Q: How does a small helical protein grip a surface made largely of loops, where nonpolar side chains lie among exposed backbone groups and small polar residues? That is the problem at this site on a CCL2-like lectin domain-containing protein from Sphaerobolus stellatus.

The target sequence is: MQFLYIFTAFLLAPQVSFSLVTSPADGHYAILNAIISPQGSPVAITFNGNGNAAIVTPFIPGALNQTWTLTSASATTQTVHSTLNGLEVQPATGGDFIIVATPAGNAWTITTGTYTLIQNTRNTTSVGVAASTSGETVTIISGSGTSRERWVLLPV

The starting design, a 68-residue minibinder, is: MKLNMDEIAELATELAFERMANREEDGNYGEEFLAVRRRVSEQFRRLEELGIESLTEEEAEELFEAAQ

Modelled complex:
């Protein structure tokens, strides 16, 4: 229930800090985890094989396995595909992680500003990581309001 | 009273994003994030070199405020 109030309050907040809650433009992005941690490079969502869980690995500018295409699916949702091969980011069946697999039209609610949230359209869960560490599985977590579920979109 | 390294990282992240939200409208936040992260990561590297594994909240705020 906290996330519903958070979104409502955020949308109703005064616009003193310039509106920070918008859908990102369709395009190509690296998707960096927002946690600033002792590890040197930020970690980016990384394609890890067809049908496999996505992972985070150190960001490498220009890496095709870290480049994702966001495409509008509705007025408020977007699909996410690997720019390398067109496979789609989807919730895993039977687990709390995302996979990258044959497209099925799986749309996400993506909101961006200073940081970005990638949220399941049907509940309050978000794309996140347990740790901002290379090799960690990209998961679907209950919205905690922490940096583990926050991302930075870097246009590429 | 002391924050462990995970708590320090969360605080540093919060401070960085508060500063970015206040500095510039709509700029390329990805590039700004990379720049800020590089500066903050240098402070983490220094803590590691000195063998420091915890800070008070006040110490962490002062350290990462200077990195901004």
């Amino acid at each position: 229930m906290q996330f519903l109030y958070i979104f409502t309050a955020f949308l109703l907040a005064p616009q003193v800090s310039f509106s920070l809650v918008t859908s990102p433009a369709d395009g190509h992005y690296a998707i960096l985890n927002a946690i600033i941690s002792p590890q040197g490079s930020p970690v980016a969502i990384t394609f890890n094989g067809n049908g496999n869980a996505a992972i985070v690995t150190p960001f490498i500018p220009g890496a095709l396995n870290q480049t994702w295409t966001l495409t509008s699916a509705s007025a408020t949702t977007q699909t996410v595909h690997s720019t390398l091969n067109g496979l789609e980011v989807q919730p895993a069946t039977g687990g709390d992680f995302i996979i990258v697999a044959t497209p099925a039209g799986n749309a996400w609610t993506i909101t961006t500003g200073t940081y970005t949230l990638i949220q399941n359209t049907r509940n309050t869960t978000s794309v996140g990581v347990a740790a901002s560490t290379s090799g960690e599985t990209v998961t679907i977590i209950s919205g905690s309001g922490t940096s583990r579920e926050r991302w930075v979109l870097l246009p590429v | 009273m002391k924050l462990n390294m995970d708590e320090i990282a969360e605080l540093a992240t919060e401070l960085a994003f508060e500063r970015m939200a206040n500095r510039e409208e709509d700029g390329n936040y990805g590039e700004e994030f990379l720049a800020v992260r590089r500066r903050v990561s240098e402070q983490f590297r220094r803590l590691e070199e000195l063998g420091i594994e915890s800070l008070t909240e006040e110490e962490a705020e002062e350290l990462f405020e200077a990195a901004q």

A: The binder presents two helices to the target's Ala34 to Pro42 loop, neighbouring loops, and strand residues such as Val152. Every structure and outcome described here is predicted by computation rather than measured.

Q: The first trial is p.Ala9Ile, in the binder's first helix. Ala9 only grazes target Ile36 and Ser37. What happens?

A: It scores below the starting design and has no reliable pose. A branched side chain may fit poorly so near the loop.

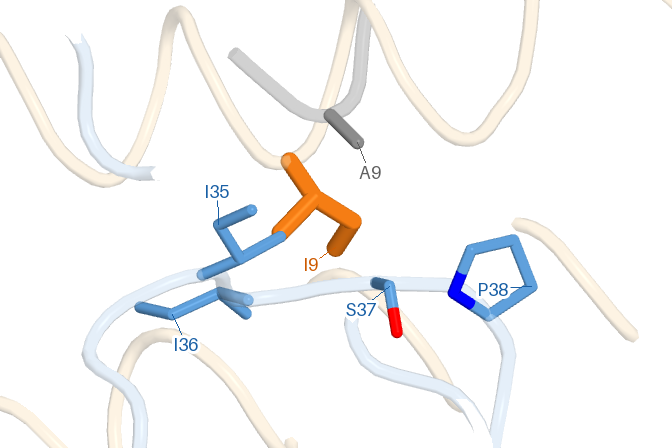
The p.Ala9Ile variant is laid onto the earlier pose by target Ile35 to Pro38, with the old side chain gray, the new one orange and target residues blue. Dashes in these pictures mark polar contacts in a single prediction; some don't hold up in repeat predictions, and the text doesn't count them.

Q: Next is p.Phe17Met + p.Tyr29Phe + p.Arg37Trp + p.Phe44Leu. On the target, Phe17 touches Ala34, Thr114, Tyr115 and Val152, and Tyr29 touches Gly113 and Thr114. In the second helix, Arg37 lies against target Ile36, Ser41 and Pro42, hydrogen bonding to the Gly40 and Ser41 backbone, while Phe44 meets target Ser37 and Pro38.

A: The modelled interaction gets stronger, and this becomes the current lead. Trp37 spreads along the target loop and hydrogen bonds to its Ile35 backbone. Met17 keeps target Thr114 and Tyr115, Phe29 reaches Val152, and Leu44 adds Ile36. Better nonpolar packing is plausible, but no single substitution can take the credit.

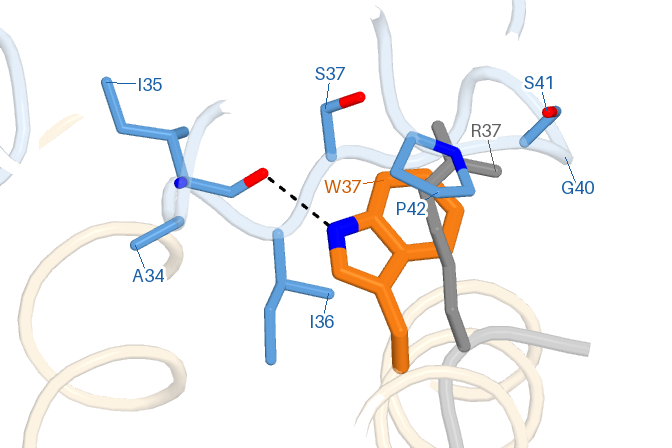
The p.Arg37Trp substitution is shown with target Ile35, Ile36 and Gly40 to Pro42.

Q: What about p.Ala9His + p.Thr13Glu + p.Leu15Tyr + p.Trp37His? Ala9 brushes target Ile36, Thr13 touches Ile35 and hydrogen bonds to the Ile36 backbone, Leu15 meets target Phe10, and Trp37 covers the loop.

A: The set is predicted to be harmless but no better, so it is not kept. His9 reaches target Pro38, and His37 hydrogen bonds to the target's Ser37 and Gly40 backbone. Glu13 lacks threonine's hydrogen bond, and Tyr15 has no lasting contact. Gains and losses may cancel.

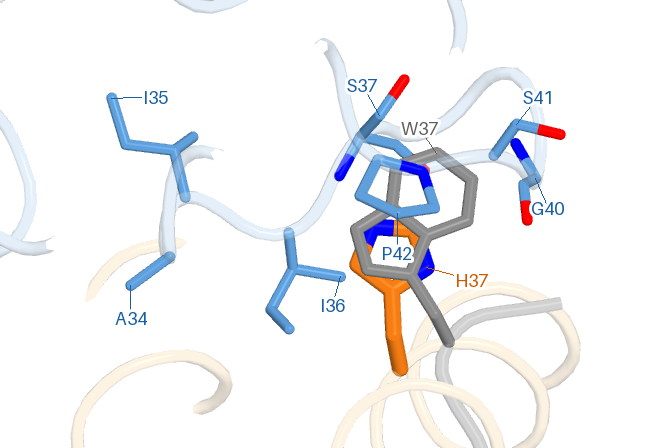
The p.Trp37His substitution is shown with target Ile35 to Ser37 and Gly40 to Pro42.

Q: Binder Ser41 hydrogen bonds to the backbone of target Ser37. How does p.Ser41Ala fare?

A: It is predicted to weaken binding. Alanine barely reaches the loop, and binder Glu10 also loses its hydrogen bonds to target Ser147. The missing hydroxyl probably helps position the helix.

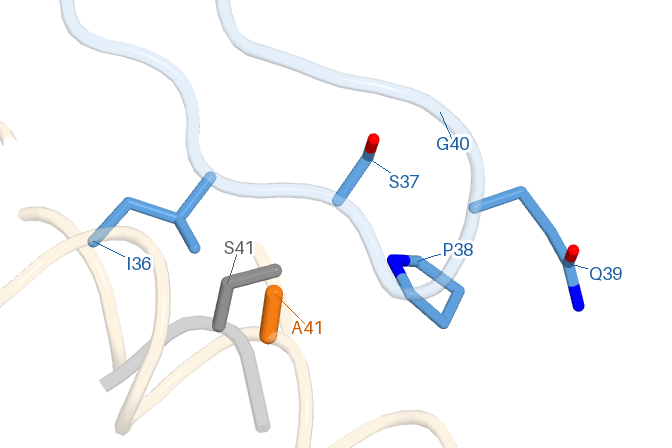
The p.Ser41Ala substitution is shown with target Ile36 to Gly40.

Q: Ala12, in the binder's first helix, has no consistent target contact. What does p.Ala12Val do?

A: It scores far above the current lead and replaces it. Valine only skims target Ile36, while binder Thr13 gains target Ser147 and Trp37 packs against Ile35. The helices may seat differently, though these small changes hardly explain so large a gain.

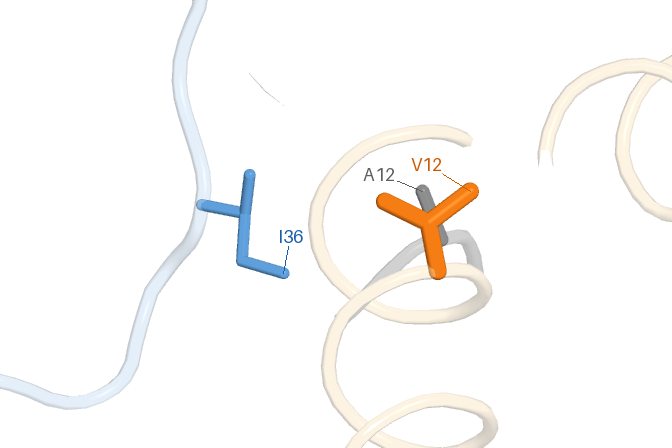
The p.Ala12Val substitution is shown with target Ile36.

Q: And p.Leu44Ser? Binder Leu44 rests on target Ile36, Ser37 and Pro38.

A: The modelled interaction gets much weaker. Serine retains only Pro38, the pose shifts, and binder Glu10 loses target Thr146 and Ser147. A small polar residue probably leaves this nonpolar patch poorly covered.

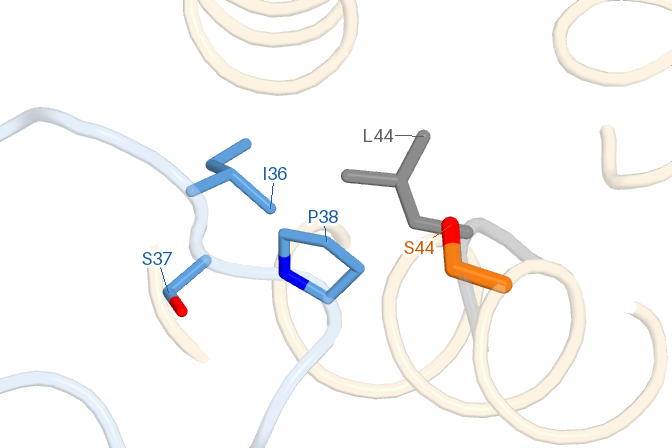
The p.Leu44Ser substitution is shown with target Ile36, Ser37 and Pro38.

Q: Then comes p.Trp37Glu, replacing the ring that lies along the target loop and hydrogen bonds to its Ile35 backbone.

A: This is predicted to be very harmful. Glutamate touches target Ile36, Ser41 and Pro42 but makes no such bond. It offers less surface, cannot donate to a backbone carbonyl, and probably pays a price for burying its charge.

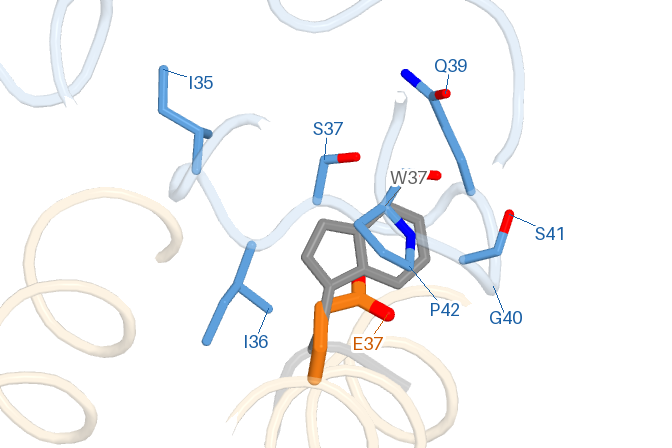
The p.Trp37Glu substitution is shown with target Ile35 to Ser37 and Gly40 to Pro42.

Q: What of p.Thr13Glu alone? Binder Thr13 now touches target Ala34, Ile35 and Ser147 and hydrogen bonds to the Ile36 backbone.

A: It scores far below the current lead, with no dependable pose. Threonine's compact shape and hydroxyl seem to suit this spot. The earlier set tolerated glutamate here, so its cost apparently depends on the surrounding residues.

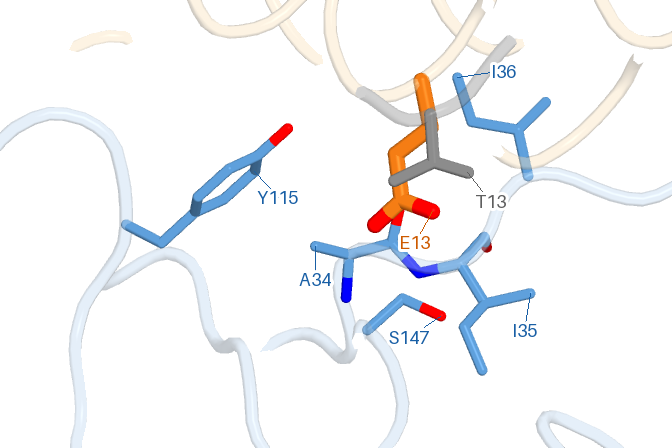
The p.Thr13Glu substitution is shown with target Ala34 to Ile36, Tyr115 and Ser147.

Q: Consider p.Glu10Leu + p.Ala16Gln + p.Phe33Tyr + p.Arg38His. Glu10 touches target Thr146, hydrogen bonds to Ser147 and forms a salt bridge with Arg150. Phe33 sits on target Ala34 and Val152, while Ala16 and Arg38 just reach target Ile36 and Gly40, respectively.

A: Together they are predicted to weaken binding greatly. No convincing pose emerges, so the blame cannot be assigned.

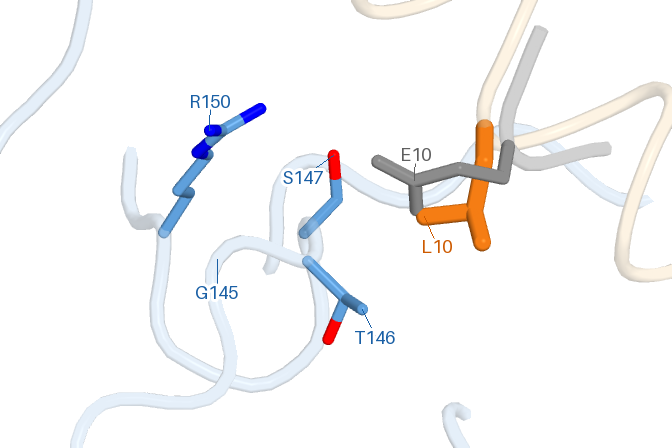
The p.Glu10Leu variant is laid onto the earlier pose by target Thr146, Ser147 and Arg150.

Q: Binder Val12 makes only glancing contact with target Ile36. How does p.Val12Ile compare?

A: It scores far lower. Isoleucine still just grazes Ile36, while binder Glu10 loses target Thr146 and Thr13 loses Ser147. With both alanine and isoleucine well behind valine, size seems critical, although the direct contacts don't show why.

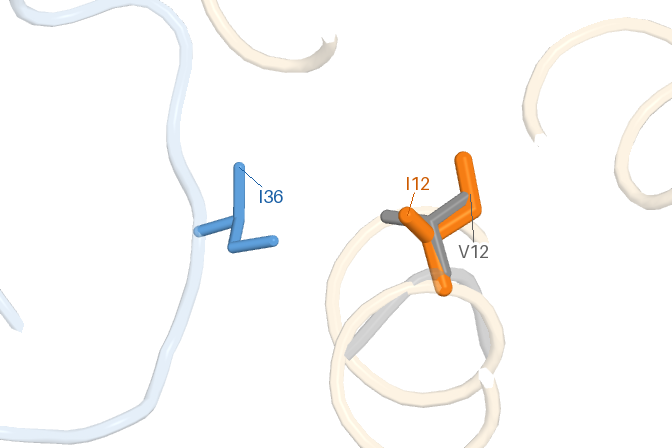
The p.Val12Ile substitution is shown with target Ile36.

Q: Now p.Ala9Met + p.Glu10Asn + p.Thr13Tyr + p.Asn28Val. Ala9 skims target Ile35 and Ile36, Glu10 engages Ser147 and Arg150, and Thr13 bonds to the Ile36 backbone. Asn28, in a binder loop, brushes target Leu154.

A: The modelled interaction becomes far weaker, and its geometry is uncertain. Larger residues at binder positions 9 and 13 may crowd the target loop, but neither is isolated here.

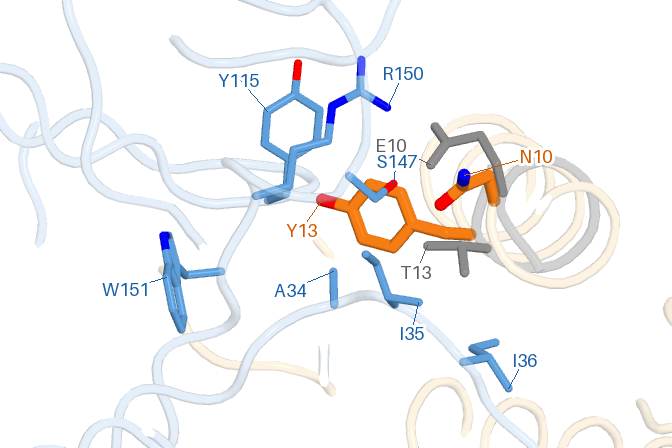
The variant carrying p.Thr13Tyr + p.Glu10Asn is laid onto the earlier pose by target Ala34 to Ile36, Ser147 and Arg150.

Q: In the binder's second helix, Val40 leans on target Ile36. What about p.Val40Leu?

A: Leucine is predicted to be harmful. It keeps the Ile36 contact, while binder Glu14 loses a salt bridge to target Arg150. The longer side chain may nudge the helices without gaining a new partner.

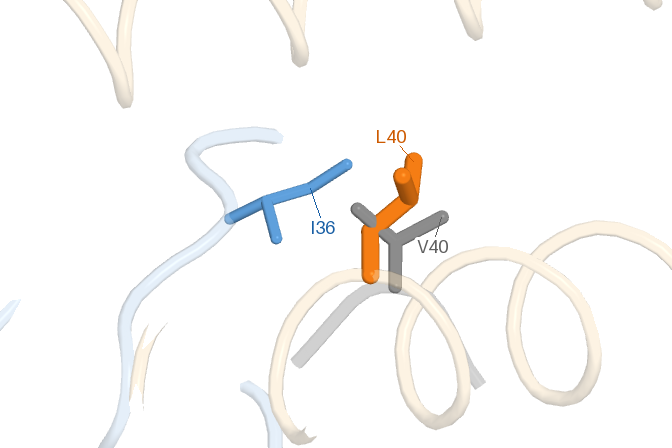
The p.Val40Leu substitution is shown with target Ile36.

Q: Take p.Met17Tyr + p.Phe29Asp + p.Trp37Leu + p.Ser41Thr. Met17 touches target Ala34, Thr114, Tyr115 and Arg150, and Phe29 touches Thr114 and Val152. Trp37 covers the target loop, and binder Ser41 hydrogen bonds to that loop's backbone at Ser37 and Gly40.

A: This scores far below the current lead and cannot be placed with confidence. Losing the tryptophan ring and putting a charge near target Val152 are both plausible causes.

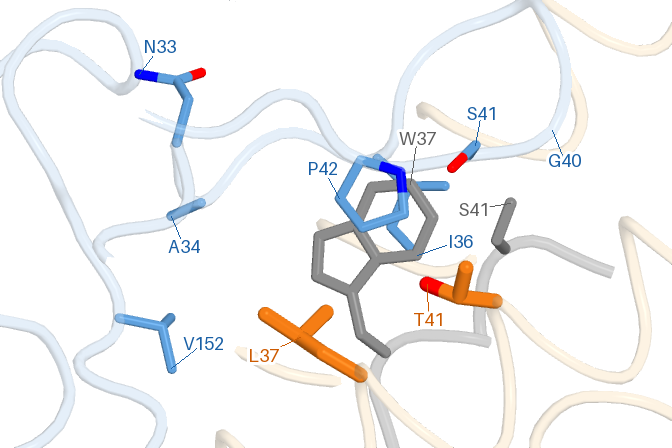
The p.Trp37Leu + p.Ser41Thr substitutions are shown with target Ala34, Ile36 and Gly40 to Pro42.

Q: And p.Ser41Phe alone, at the binder serine that bonds to the backbone of target Ser37 and Gly40?

A: A large loss of binding is predicted, with no trustworthy pose. Phenylalanine lacks the hydroxyl, as alanine does, and is probably also too bulky to lie against the loop.

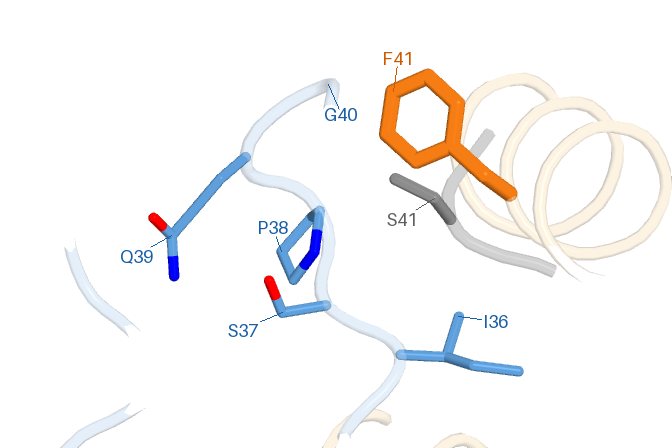
The p.Ser41Phe substitution is shown with target Ile36 to Gly40.

Q: The substitution p.Glu10Asp shortens the binder side chain that reaches target Thr146, Ser147 and Arg150. What follows?

A: It scores about level with the current lead, which stays. Aspartate holds no lasting target contact, so glutamate's polar bonds seem to add little overall, perhaps because water competes for them.

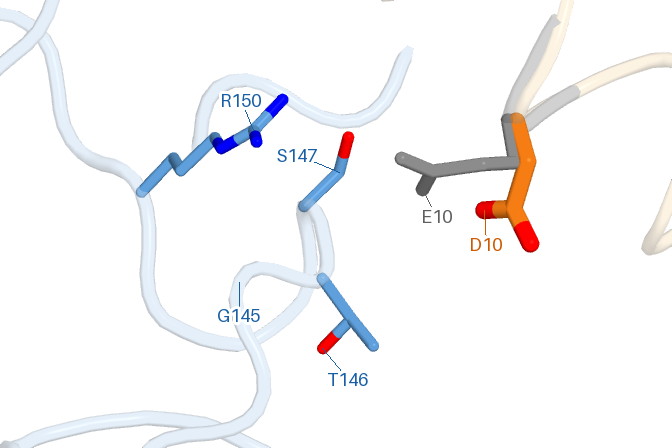
The p.Glu10Asp substitution is shown with target Thr146, Ser147 and Arg150.

Q: Next is p.Ala9Tyr + p.Met17Arg + p.Trp37Thr + p.Glu48Arg. Ala9 grazes target Ile35 and Ile36, Met17 lies by Thr114, Tyr115 and Arg150, Trp37 spans the loop, and Glu48 touches target Pro38.

A: The combination is predicted to be very harmful, and no reliable pose results. Threonine cannot cover what tryptophan does, and arginine at 17 might repel target Arg150, but the effects cannot be separated.

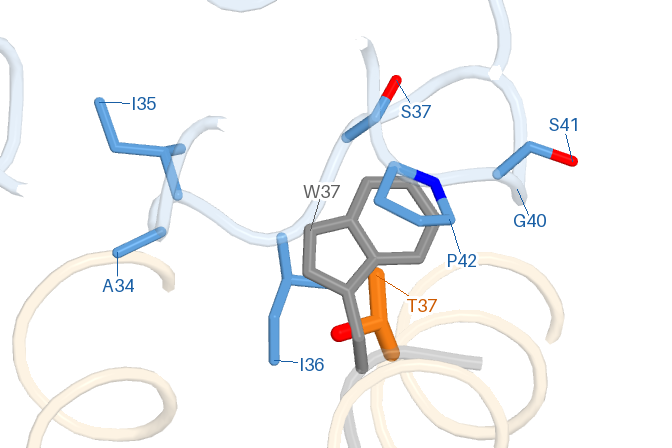
The p.Trp37Thr substitution is shown with target Ala34 to Ser37 and Gly40 to Pro42.

Q: What does p.Ala9Ser do, given that binder Ala9 barely reaches target Ile35 and Ile36?

A: It is predicted to strengthen binding and becomes the current lead. Serine hydrogen bonds to the backbone of target Ile36. It probably succeeds where isoleucine does not by supplying a polar partner with little added bulk.

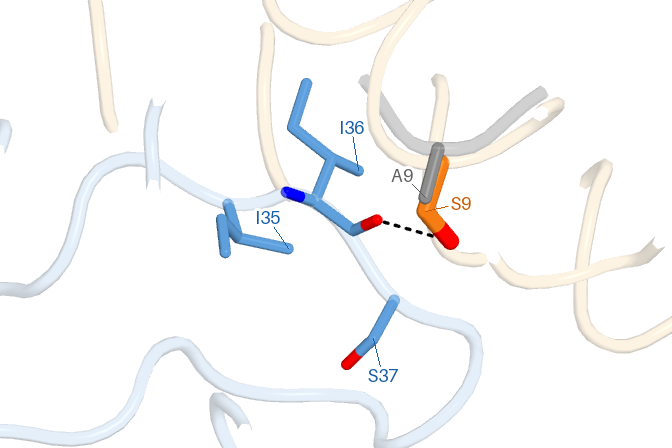
The p.Ala9Ser substitution is shown with target Ile35, Ile36 and Ser37.

Q: Binder Ala21, in the first helix, sits against target Thr114. How about p.Ala21Val?

A: The modelled interaction gets weaker. Valine keeps Thr114, and binder Trp37 gains target Ser37, so the contacts don't explain the drop. Valine's lower helix preference could contribute.

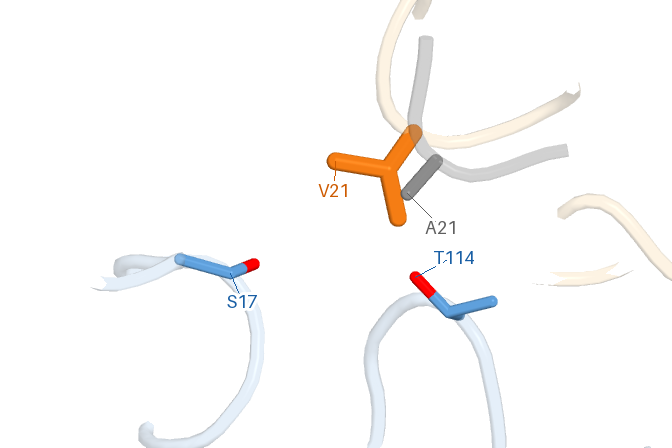
The p.Ala21Val substitution is shown with target Ser17 and Thr114.

Q: And p.Ser9Phe + p.Asp26Leu + p.Glu31Ile + p.Glu48Trp? Ser9 bonds to the target's Ile36 backbone, Asp26 in the binder loop has no regular contact, Glu31 touches target Leu154, and Glu48 touches Pro38.

A: It scores far below the current lead. The pose moves: Phe9 lies on target Ile36 and Pro38 without the hydrogen bond, Ile31 meets Pro61, Trp48 stays on Pro38, and Leu26 finds no steady partner. The added nonpolar surface seems not to offset the disturbed fit.

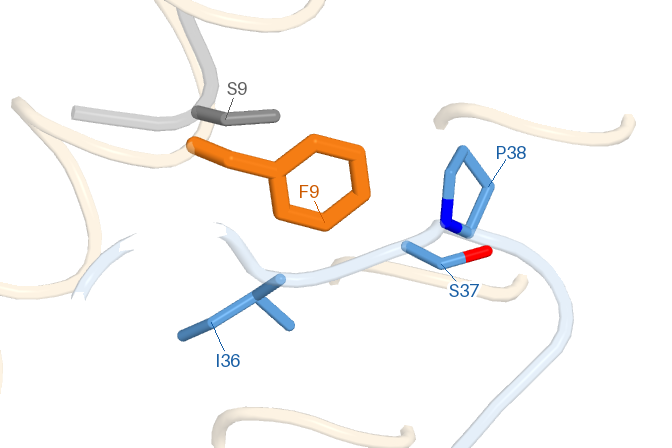
For p.Ser9Phe, the old binder is laid onto the new pose by target Ile36, Ser37 and Pro38.

Q: Which design is best overall?

A: The one carrying p.Ala9Ser + p.Ala12Val + p.Phe17Met + p.Tyr29Phe + p.Arg37Trp + p.Phe44Leu. It scores far above the start, and its interface is predicted with confidence.

Its sequence is: MKLNMDEISELVTELAMERMANREEDGNFGEEFLAVWRRVSEQLRRLEELGIESLTEEEAEELFEAAQ

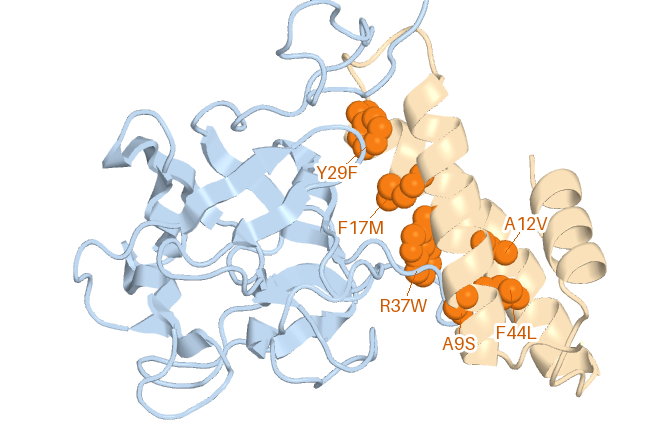
The final complex has the target in pale blue, the binder in pale orange, and side chains that differ from the start as orange spheres.

Q: So what does this target want from a binder?

A: The predictions favor a close fit to the target's Ala34 to Pro42 loop. On the binder, small hydroxyl residues at 9, 13 and 41 bond to that loop's backbone. A hydrogen-bonding ring at 37, tryptophan in the best design, lies along it, while Val40 and Leu44 cover target Ile36. Valine is the best size tried at 12. Binder Met17, Phe29 and Phe33 extend the nonpolar contact toward target Ala34, Thr114, Tyr115 and Val152, though none is tested alone, and Glu10's bonds appear dispensable.

The predictions argue against glutamate at binder position 37 and, depending on its neighbours, at 13. They also disfavor a small polar residue at 44, losing the hydroxyl at 41, bulky nonpolar groups at 9 or 41, and even one extra carbon on Val12 or Val40. Position 21 is best left small.